The target is a helix-turn-helix domain-containing protein from Serratia.

Target sequence: MNTFRCCINQLAKERGITIKQIAQRIGVSRSTAVRMMNSDALSQSGRQMFAIAVGVTLKDINEICRMIDEMEGDFKKGDNHGH

Starting nanobody, numbered sequentially along its chain: QVQLVESGGGLVQAGDSLRLSCAASGRTQDDYPTGWFRQALGKEREFVAVILDSESITYYTDSVKGRFTISRDNAKNTVYLQMNSLKPEDTAVYYCARRMSYGDDDDRKHKRSIYWGQGTQVTVSS

Predicted structure:
């Protein structure tokens, strides 16, 4: 499960926003919104559309993902990825 | 220099509540994201919860949703983890961590700017 999808789902649930409403706010079908959320290759502009749809900034989503990924990875294997 | 000090751990029975505290000292600001992580015996450290400064946005791992609440008191420079309905599987050392750069990912400082506390033991007996 990618961290972005989990984050959007939890934020949506806390705010009472359904996947149908997210899709409507983004301007796509429900099935397209589900496919986009599941994609490992979703662009930054795509991630921005989901952030707006659930009422947060892309910066907020990125910080949540960074906290989870960096802090868990920090213990296990250090910074071995190119940046 | 930032120091994080966890407190509030202990031995409790299943169904009990605990509140953990993560107090920051030094030249800290209240704008930095703060998270709770835990490590059970023989397991890797895992994410529990995070609170962001921007409108107090919170995020939780699935196993604690609805039972744990992360919150912040900026006047005390302290982040709390309220743990309700505790289960034996919640037994772990709980660490708080703070990321000292918010919003901007500075590759020139990609070396760790994360500060960890010493940890506080939470033990939940069945």
């Amino acid at each position: 499960m990618n961290t972005f999808r989990c984050c959007i789902n939890q934020l949506a649930k806390e705010r009472g926003i359904t996947i149908k409403q997210i899709a409507q706010r983004i301007g796509v079908s429900r099935s397209t919104a589900v496919r986009m959320m599941n994609s490992d290759a979703l662009s930054q502009s795509g991630r921005q559309m989901f952030a707006i749809a659930v009422g947060v900034t892309l910066k907020d989503i990125n910080e949540i993902c960074r906290m989870i990924d960096e802090m868990e990875g920090d213990f296990k294997k250090g910074d071995n990825h190119g940046h | 220099q930032v120091q994080l000090v966890e407190s509030g751990g202990g031995l409790v029975q299943a169904g009990d509540s605990l509140r953990l505290s993560c107090a920051a000292s030094g030249r800290t600001q209240d704008d930095y994201p703060t998270g709770w992580f835990r490590q059970a015996l023989g397991k890797e450290r895992e994410f529990v919860a995070v609170i962001l400064d921007s409108e107090s946005i919170t995020y939780y791992t699935d196993s604690v949703k609805g039972r744990f609440t992360i919150s912040r008191d900026n006047a005390k420079n302290t982040v709390y983890l309220q743990m309700n309905s505790l289960k034996p599987e919640d037994t772990a050392v709980y660490y708080c961590a703070r990321r000292m750069s918010y919003g901007d990912d500075d590759d020139r400082k990609h070396k760790r700017s994360i500060y960890w506390g010493q940890g506080t033991q939470v033990t939940v007996s069945s």

All structures and all gains or losses in binding below come from computation, and none was confirmed by experiment.

## Step 1: position 57

I to K at position 57 was checked in silico and looked like a downgrade. In the binder's CDR2, I57 had rested on target V56 and D60, whereas the lysine variant could not be placed reliably. A charged tip may have suited this partly nonpolar spot poorly, despite the nearby acid.

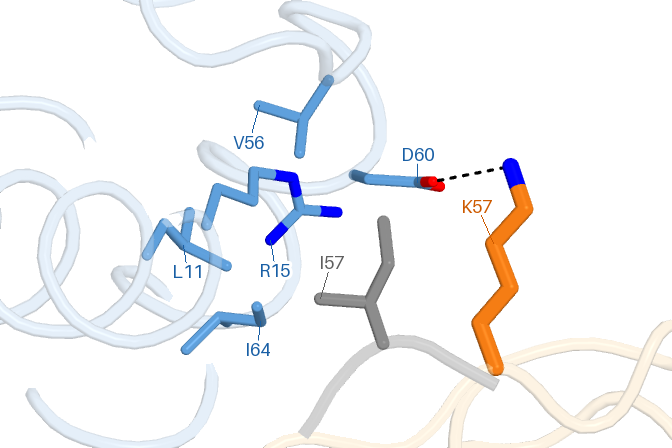
I to K at position 57 near target L11, V56 and D60, with the old side chain gray, the new one orange and target residues blue. Each close-up shows one of several predicted models, with close polar atoms joined by dashes; the discussion ignores those that don't recur across predictions.

## Step 2: positions 50 and 105

Binding was evaluated for V to P at position 50 with D to G at position 105, which together were predicted to hurt it. Binder V50 had lain against target I64 and M67, and D105, in CDR3, against target R66. No dependable pose emerged. Proline may have distorted the strand, or glycine loosened the loop.

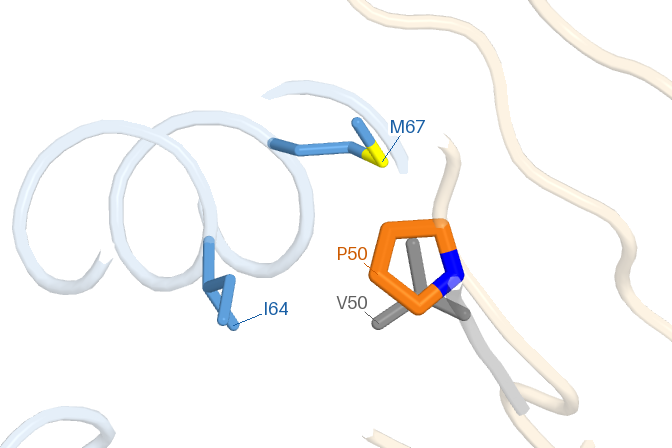
V to P at position 50, beside target I64 and M67.

## Step 3: position 102

Y to K at position 102 likely made a poorer binder than the incumbent. The CDR3 tyrosine had touched target K59 and E63 and hydrogen-bonded to D60. With lysine the pose was uncertain, so a positive charge near these acids seemed no substitute for the ring.

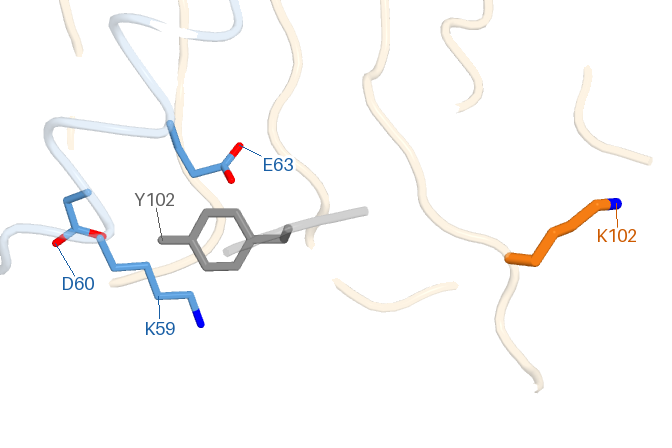
Y to K at position 102, overlaid on the earlier pose by target K59, D60 and E63.

## Step 4: positions 59 and 112

After Y to A at position 59 and R to F at position 112, the modelled interface was plausibly less stable. Binder Y59 had spanned target C6, C7, Q10, I64 and I68, while binder R112 had no lasting contact. The variant's placement was unresolved. Losing the broad ring was the likelier cause, though neither replacement was tested alone.

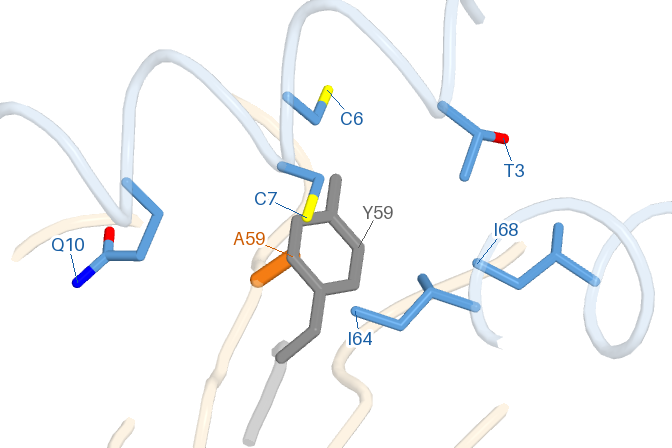
Y to A at position 59, near target C6, C7, Q10, I64 and I68.

## Step 5: position 52

Checked in silico, L to T at position 52 looked like an upgrade. Threonine kept leucine's packing on target D60, E63 and I64 and added a hydrogen bond to D60, which probably suited this half-polar patch.

The pose shifted, and binder D53 gained a salt bridge to target K59 and a backbone hydrogen bond to E63, though its charge now sat near that acid. Binder R99 lost its salt bridge to E63, and Y102 let go of target K59 and D60. T52 was carried forward.

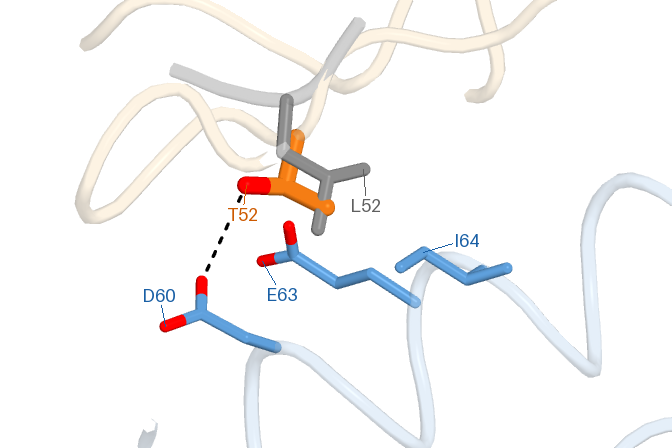
L to T at position 52, against target D60, E63 and I64.

## Step 6: position 55

E to Y at position 55 was predicted to hurt binding. The CDR2 glutamate had only grazed target D60. Tyrosine settled on target T57, but binder T52 lost its hydrogen bond to D60, apparently a poor trade.

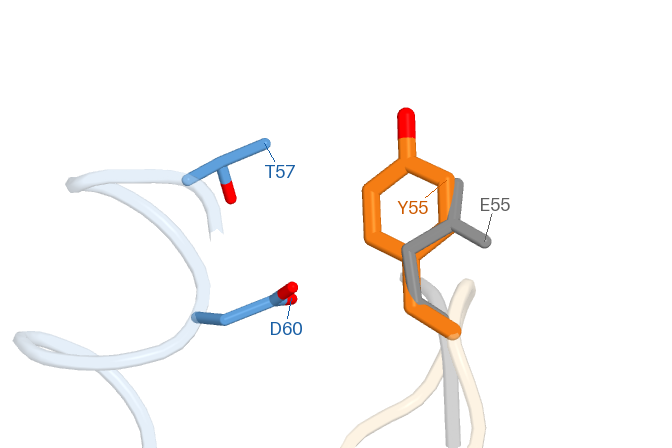
E to Y at position 55, near target T57 and D60.

## Step 7: positions 53 and 55

D to S at position 53 with E to G at position 55 was likely on par with the incumbent. Serine exchanged the salt bridge to target K59 and the repulsion from E63 for hydrogen bonds to both, while glycine made no steady contact. Binder S56, I57 and T58 gained contacts with target D60, I64 and Q10 respectively, but T52 lost its bond to D60. These changes seemed to cancel, and the incumbent stayed.

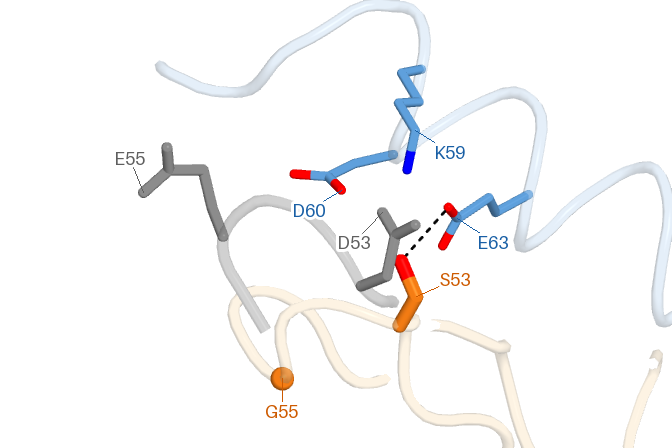
D to S at position 53 and E to G at position 55, near target K59, D60 and E63.

## Step 8: position 52

The predicted interface after T to S at position 52 was plausibly less stable. Serine still touched target D60 and I64 but lost the hydrogen bond and the packing on E63. The pose moved, and although binder S54 now bonded to D60, D53 lost its links to target K59 and E63. Threonine's methyl may have held the hydroxyl and the loop in place.

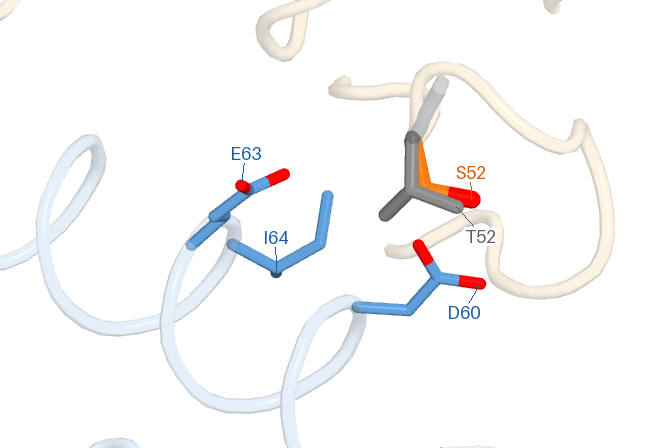
T to S at position 52, beside target D60, E63 and I64.

## Step 9: positions 59 and 114

Y to D at position 59 with I to T at position 114 looked like a large downgrade in silico. Binder Y59 had covered a mostly nonpolar target patch, and I114, in CDR3, had leaned on target M71. No trustworthy pose remained. Both replacements put polar groups against greasy surfaces, so either could have contributed.

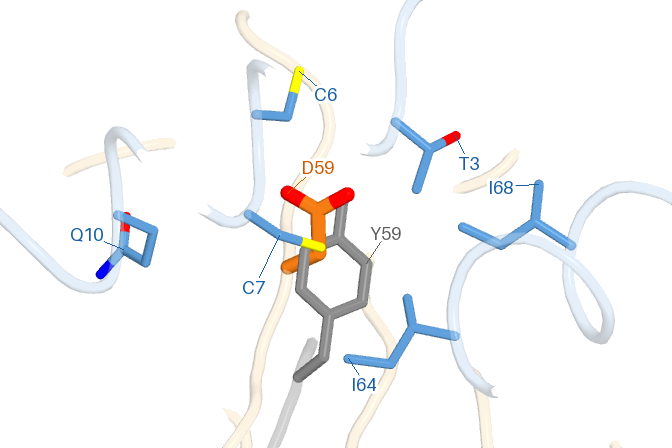
Y to D at position 59, near target C6, C7, Q10, I64 and I68.

## Step 10: positions 53 and 108

Binding was evaluated for D to S at position 53 with R to P at position 108, which were predicted to help it. Serine gave up the salt bridge to target K59, kept the backbone bond to E63, and replaced repulsion from that acid with another hydrogen bond. Binder S54 gained a bond to target D60 and D105 packed on R66, while A97 left target M71.

Position 108, in CDR3, had no steady target contact before or after. Since S53 had brought no net gain alongside G55, the credit could not be assigned to serine alone. Both replacements were kept.

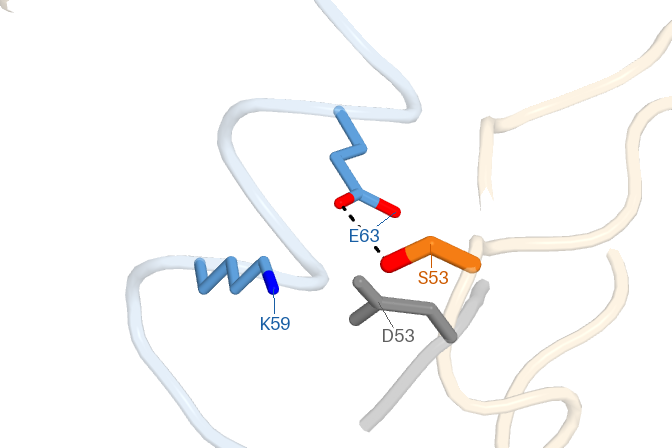
D to S at position 53, by target K59 and E63.

## Step 11: positions 34 and 112

T to M at position 34 with R to G at position 112 likely gave a poorer binder. Before and after, these CDR1 and CDR3 positions only brushed target M67 and E70 respectively. However, binder R99 left M67, and D105 lost its packing and salt bridge with target R66, suggesting an indirect disturbance of CDR3.

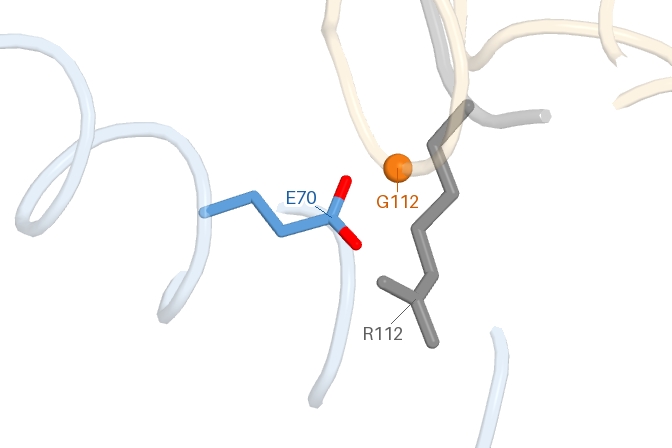
R to G at position 112, near target E70.

## Step 12: position 57

After I to V at position 57, the modelled interface was plausibly far more stable. Isoleucine had by now touched target L11, V56, D60 and I64, and valine kept all but I64. The shorter nonpolar branch may have fitted more comfortably, but the contacts did not explain so large a gain. V57 joined the incumbent.

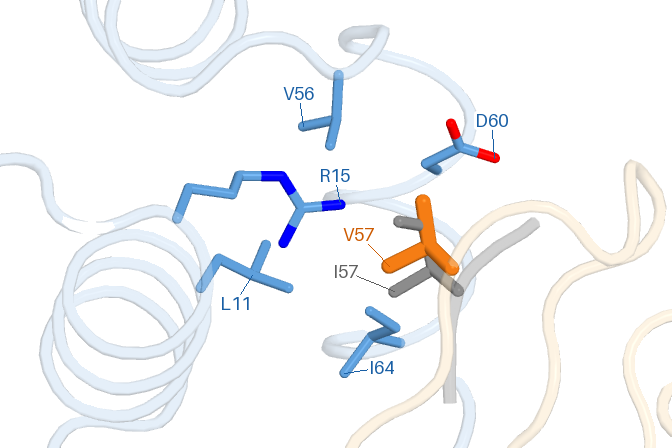
I to V at position 57, among target L11, R15, V56, D60 and I64.

## Step 13: position 35

G to L at position 35 was checked in silico and looked like a downgrade. The CDR1 glycine had scarcely reached target M67, whereas leucine pressed on M67, I68 and M71. The pose shifted, with binder F37 moving from target M67 to F75 and W116 leaving M71. The added bulk probably displaced useful framework packing.

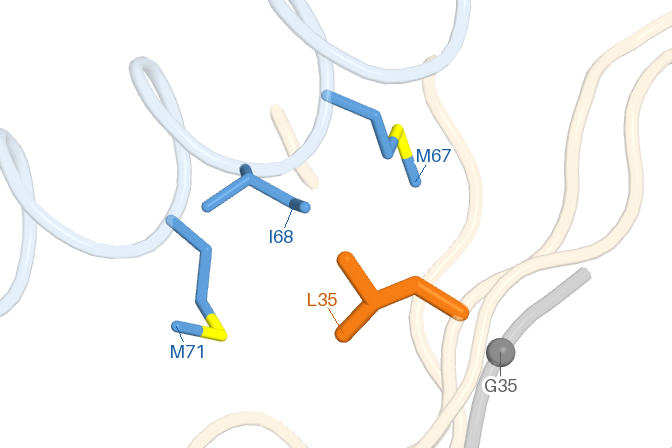
G to L at position 35, against target M67, I68 and M71.

## Step 14: positions 53 and 57

S to R at position 53 with V to A at position 57 was predicted to hurt binding greatly. Arginine lost serine's side-chain bond to target E63 and brought positive charge near K59. Alanine kept target D60 but fell short of L11 and V56. Either loss may have outweighed new hydrogen bonds from binder S56 to target R15 and D60.

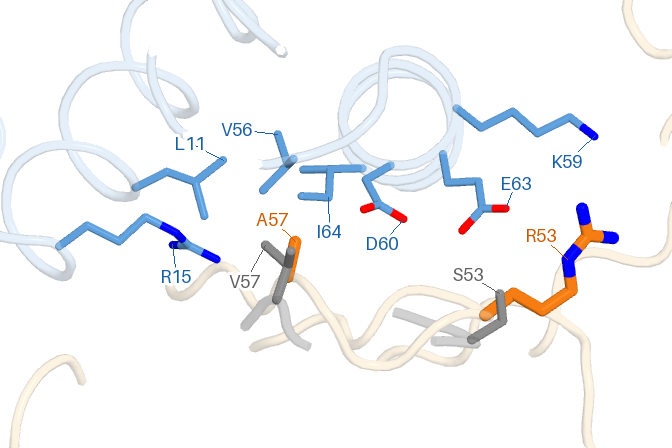
S to R at position 53 and V to A at position 57, near target L11, V56, K59 and E63.

## Step 15: position 53

S to P at position 53 likely made a much poorer binder. Proline has neither a hydroxyl nor a backbone NH, which plausibly explained why both hydrogen bonds to target E63 vanished. Binder T52 also withdrew from E63, and V57 from target L11.

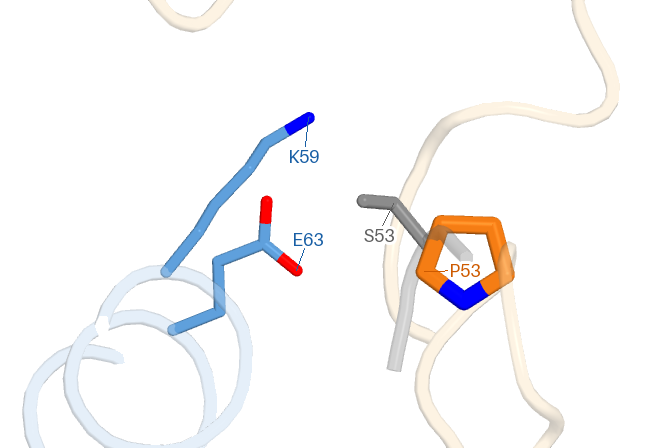
S to P at position 53, by target K59 and E63.

## Step 16: position 59

The computed interface after Y to V at position 59 was plausibly far less stable. Valine retained target C7, Q10 and I64 but missed C6 and I68, and binder T52 lost its packing on target E63. Nonpolar character seemed insufficient without the ring's reach.

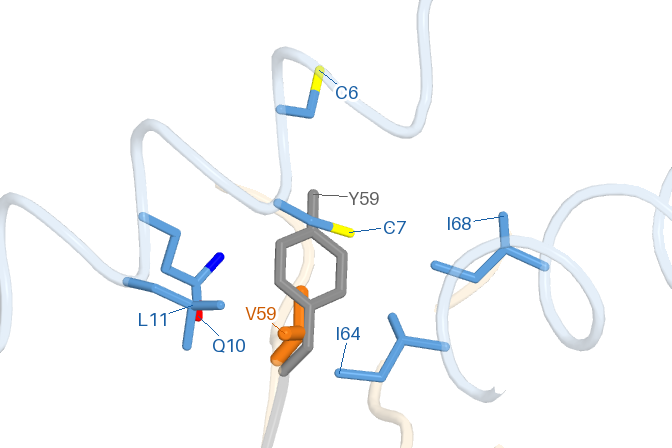
Y to V at position 59, near target C6, C7, Q10, I64 and I68.

## Step 17: positions 52 and 113

Checked in silico, T to K at position 52 with S to F at position 113 looked like a large downgrade. Lysine formed salt bridges with target D60 and E63 but sat near the like-charged K59. Binder S53 lost both bonds to E63, and V50 left target M67. In CDR3, phenylalanine lost serine's faint touch on target N80. The long lysine may have disrupted CDR2, though its effect was not isolated.

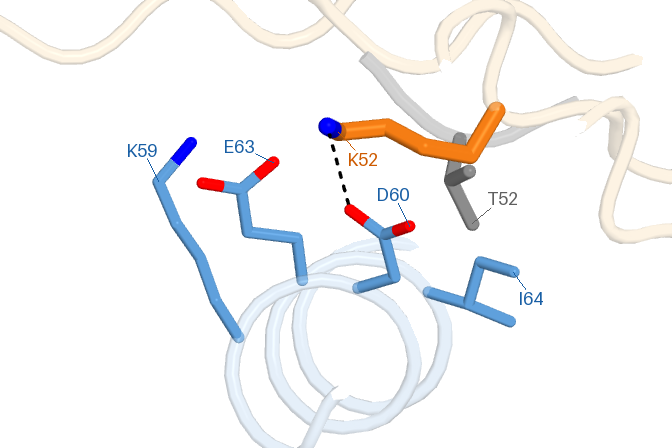
T to K at position 52, among target K59, D60, E63 and I64.

## Step 18: position 59

Binding was evaluated for Y to I at position 59, which was predicted to hurt it. Isoleucine held target C7, Q10 and I64 and added L11, but missed C6 and I68. Binder F37 and V50 picked up I68, perhaps making the loss milder than with valine, while T52 lost its bond to target D60.

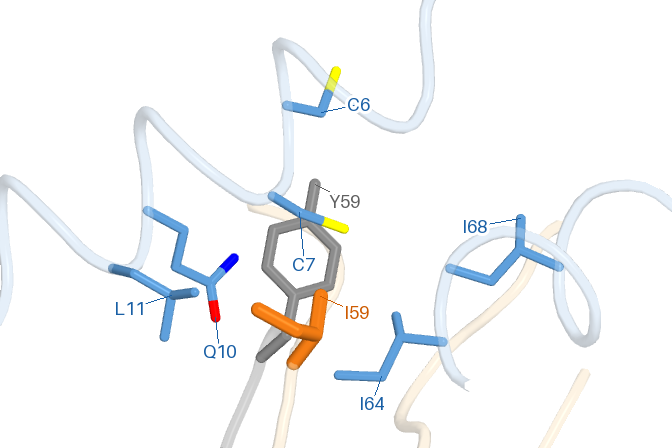
Y to I at position 59, near target C6, C7, Q10, L11, I64 and I68.

## Step 19: position 53

S to N at position 53 likely gave a poorer binder than the incumbent. Asparagine kept the backbone bond to target E63 but not the side-chain one, suggesting that serine's short hydroxyl was better placed.

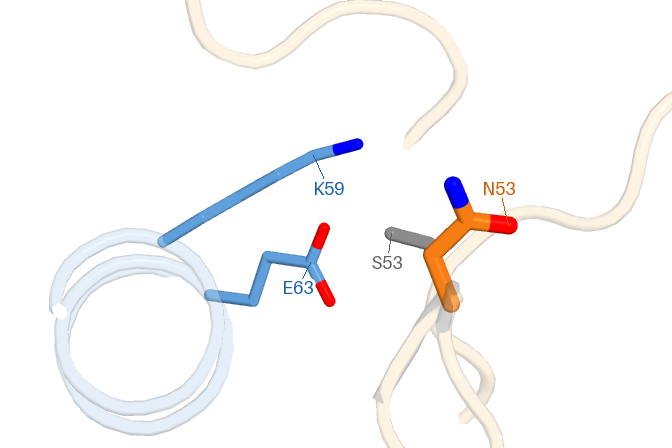
S to N at position 53, by target K59 and E63.

## The final design

The best design was that of step 12, carrying T52, S53, V57 and P108. It had a confidently modelled interface and was predicted to bind far better than the starting nanobody.

Final sequence: QVQLVESGGGLVQAGDSLRLSCAASGRTQDDYPTGWFRQALGKEREFVAVITSSESVTYYTDSVKGRFTISRDNAKNTVYLQMNSLKPEDTAVYYCARRMSYGDDDDPKHKRSIYWGQGTQVTVSS

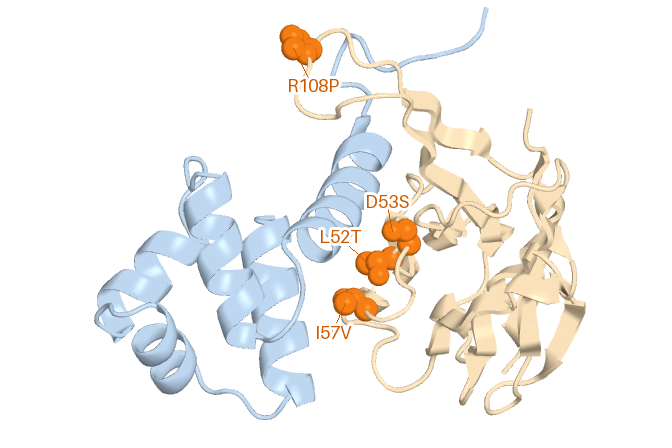
The final complex, with the target pale blue, the binder pale orange and side chains that differ from the start as orange spheres.

The predictions favored a large aromatic at binder position 59, spanning target C6, C7, Q10, I64 and I68, and a compact valine at binder 57 against target L11 and V56. At the target's acidic D60 and E63, they favored small hydroxyl side chains, with binder T52, S53 and S54 supplying hydrogen bonds.

Binder P33, F37, F47, V50 and W116 covered the target's nonpolar I64, M67, I68 and M71. Salt bridges joined binder K65 to target E14, binder D105 to target R66, and binder R99 and R112 to target E70, though these were not tested individually.

The predictions argued against shrinking binder Y59, adding bulk at binder 35, putting proline at 53, or placing long positive side chains at 52, 53 or 57, although the evidence on charge at 52 and 53 came from paired replacements. Added contacts often failed to pay off when they displaced existing ones.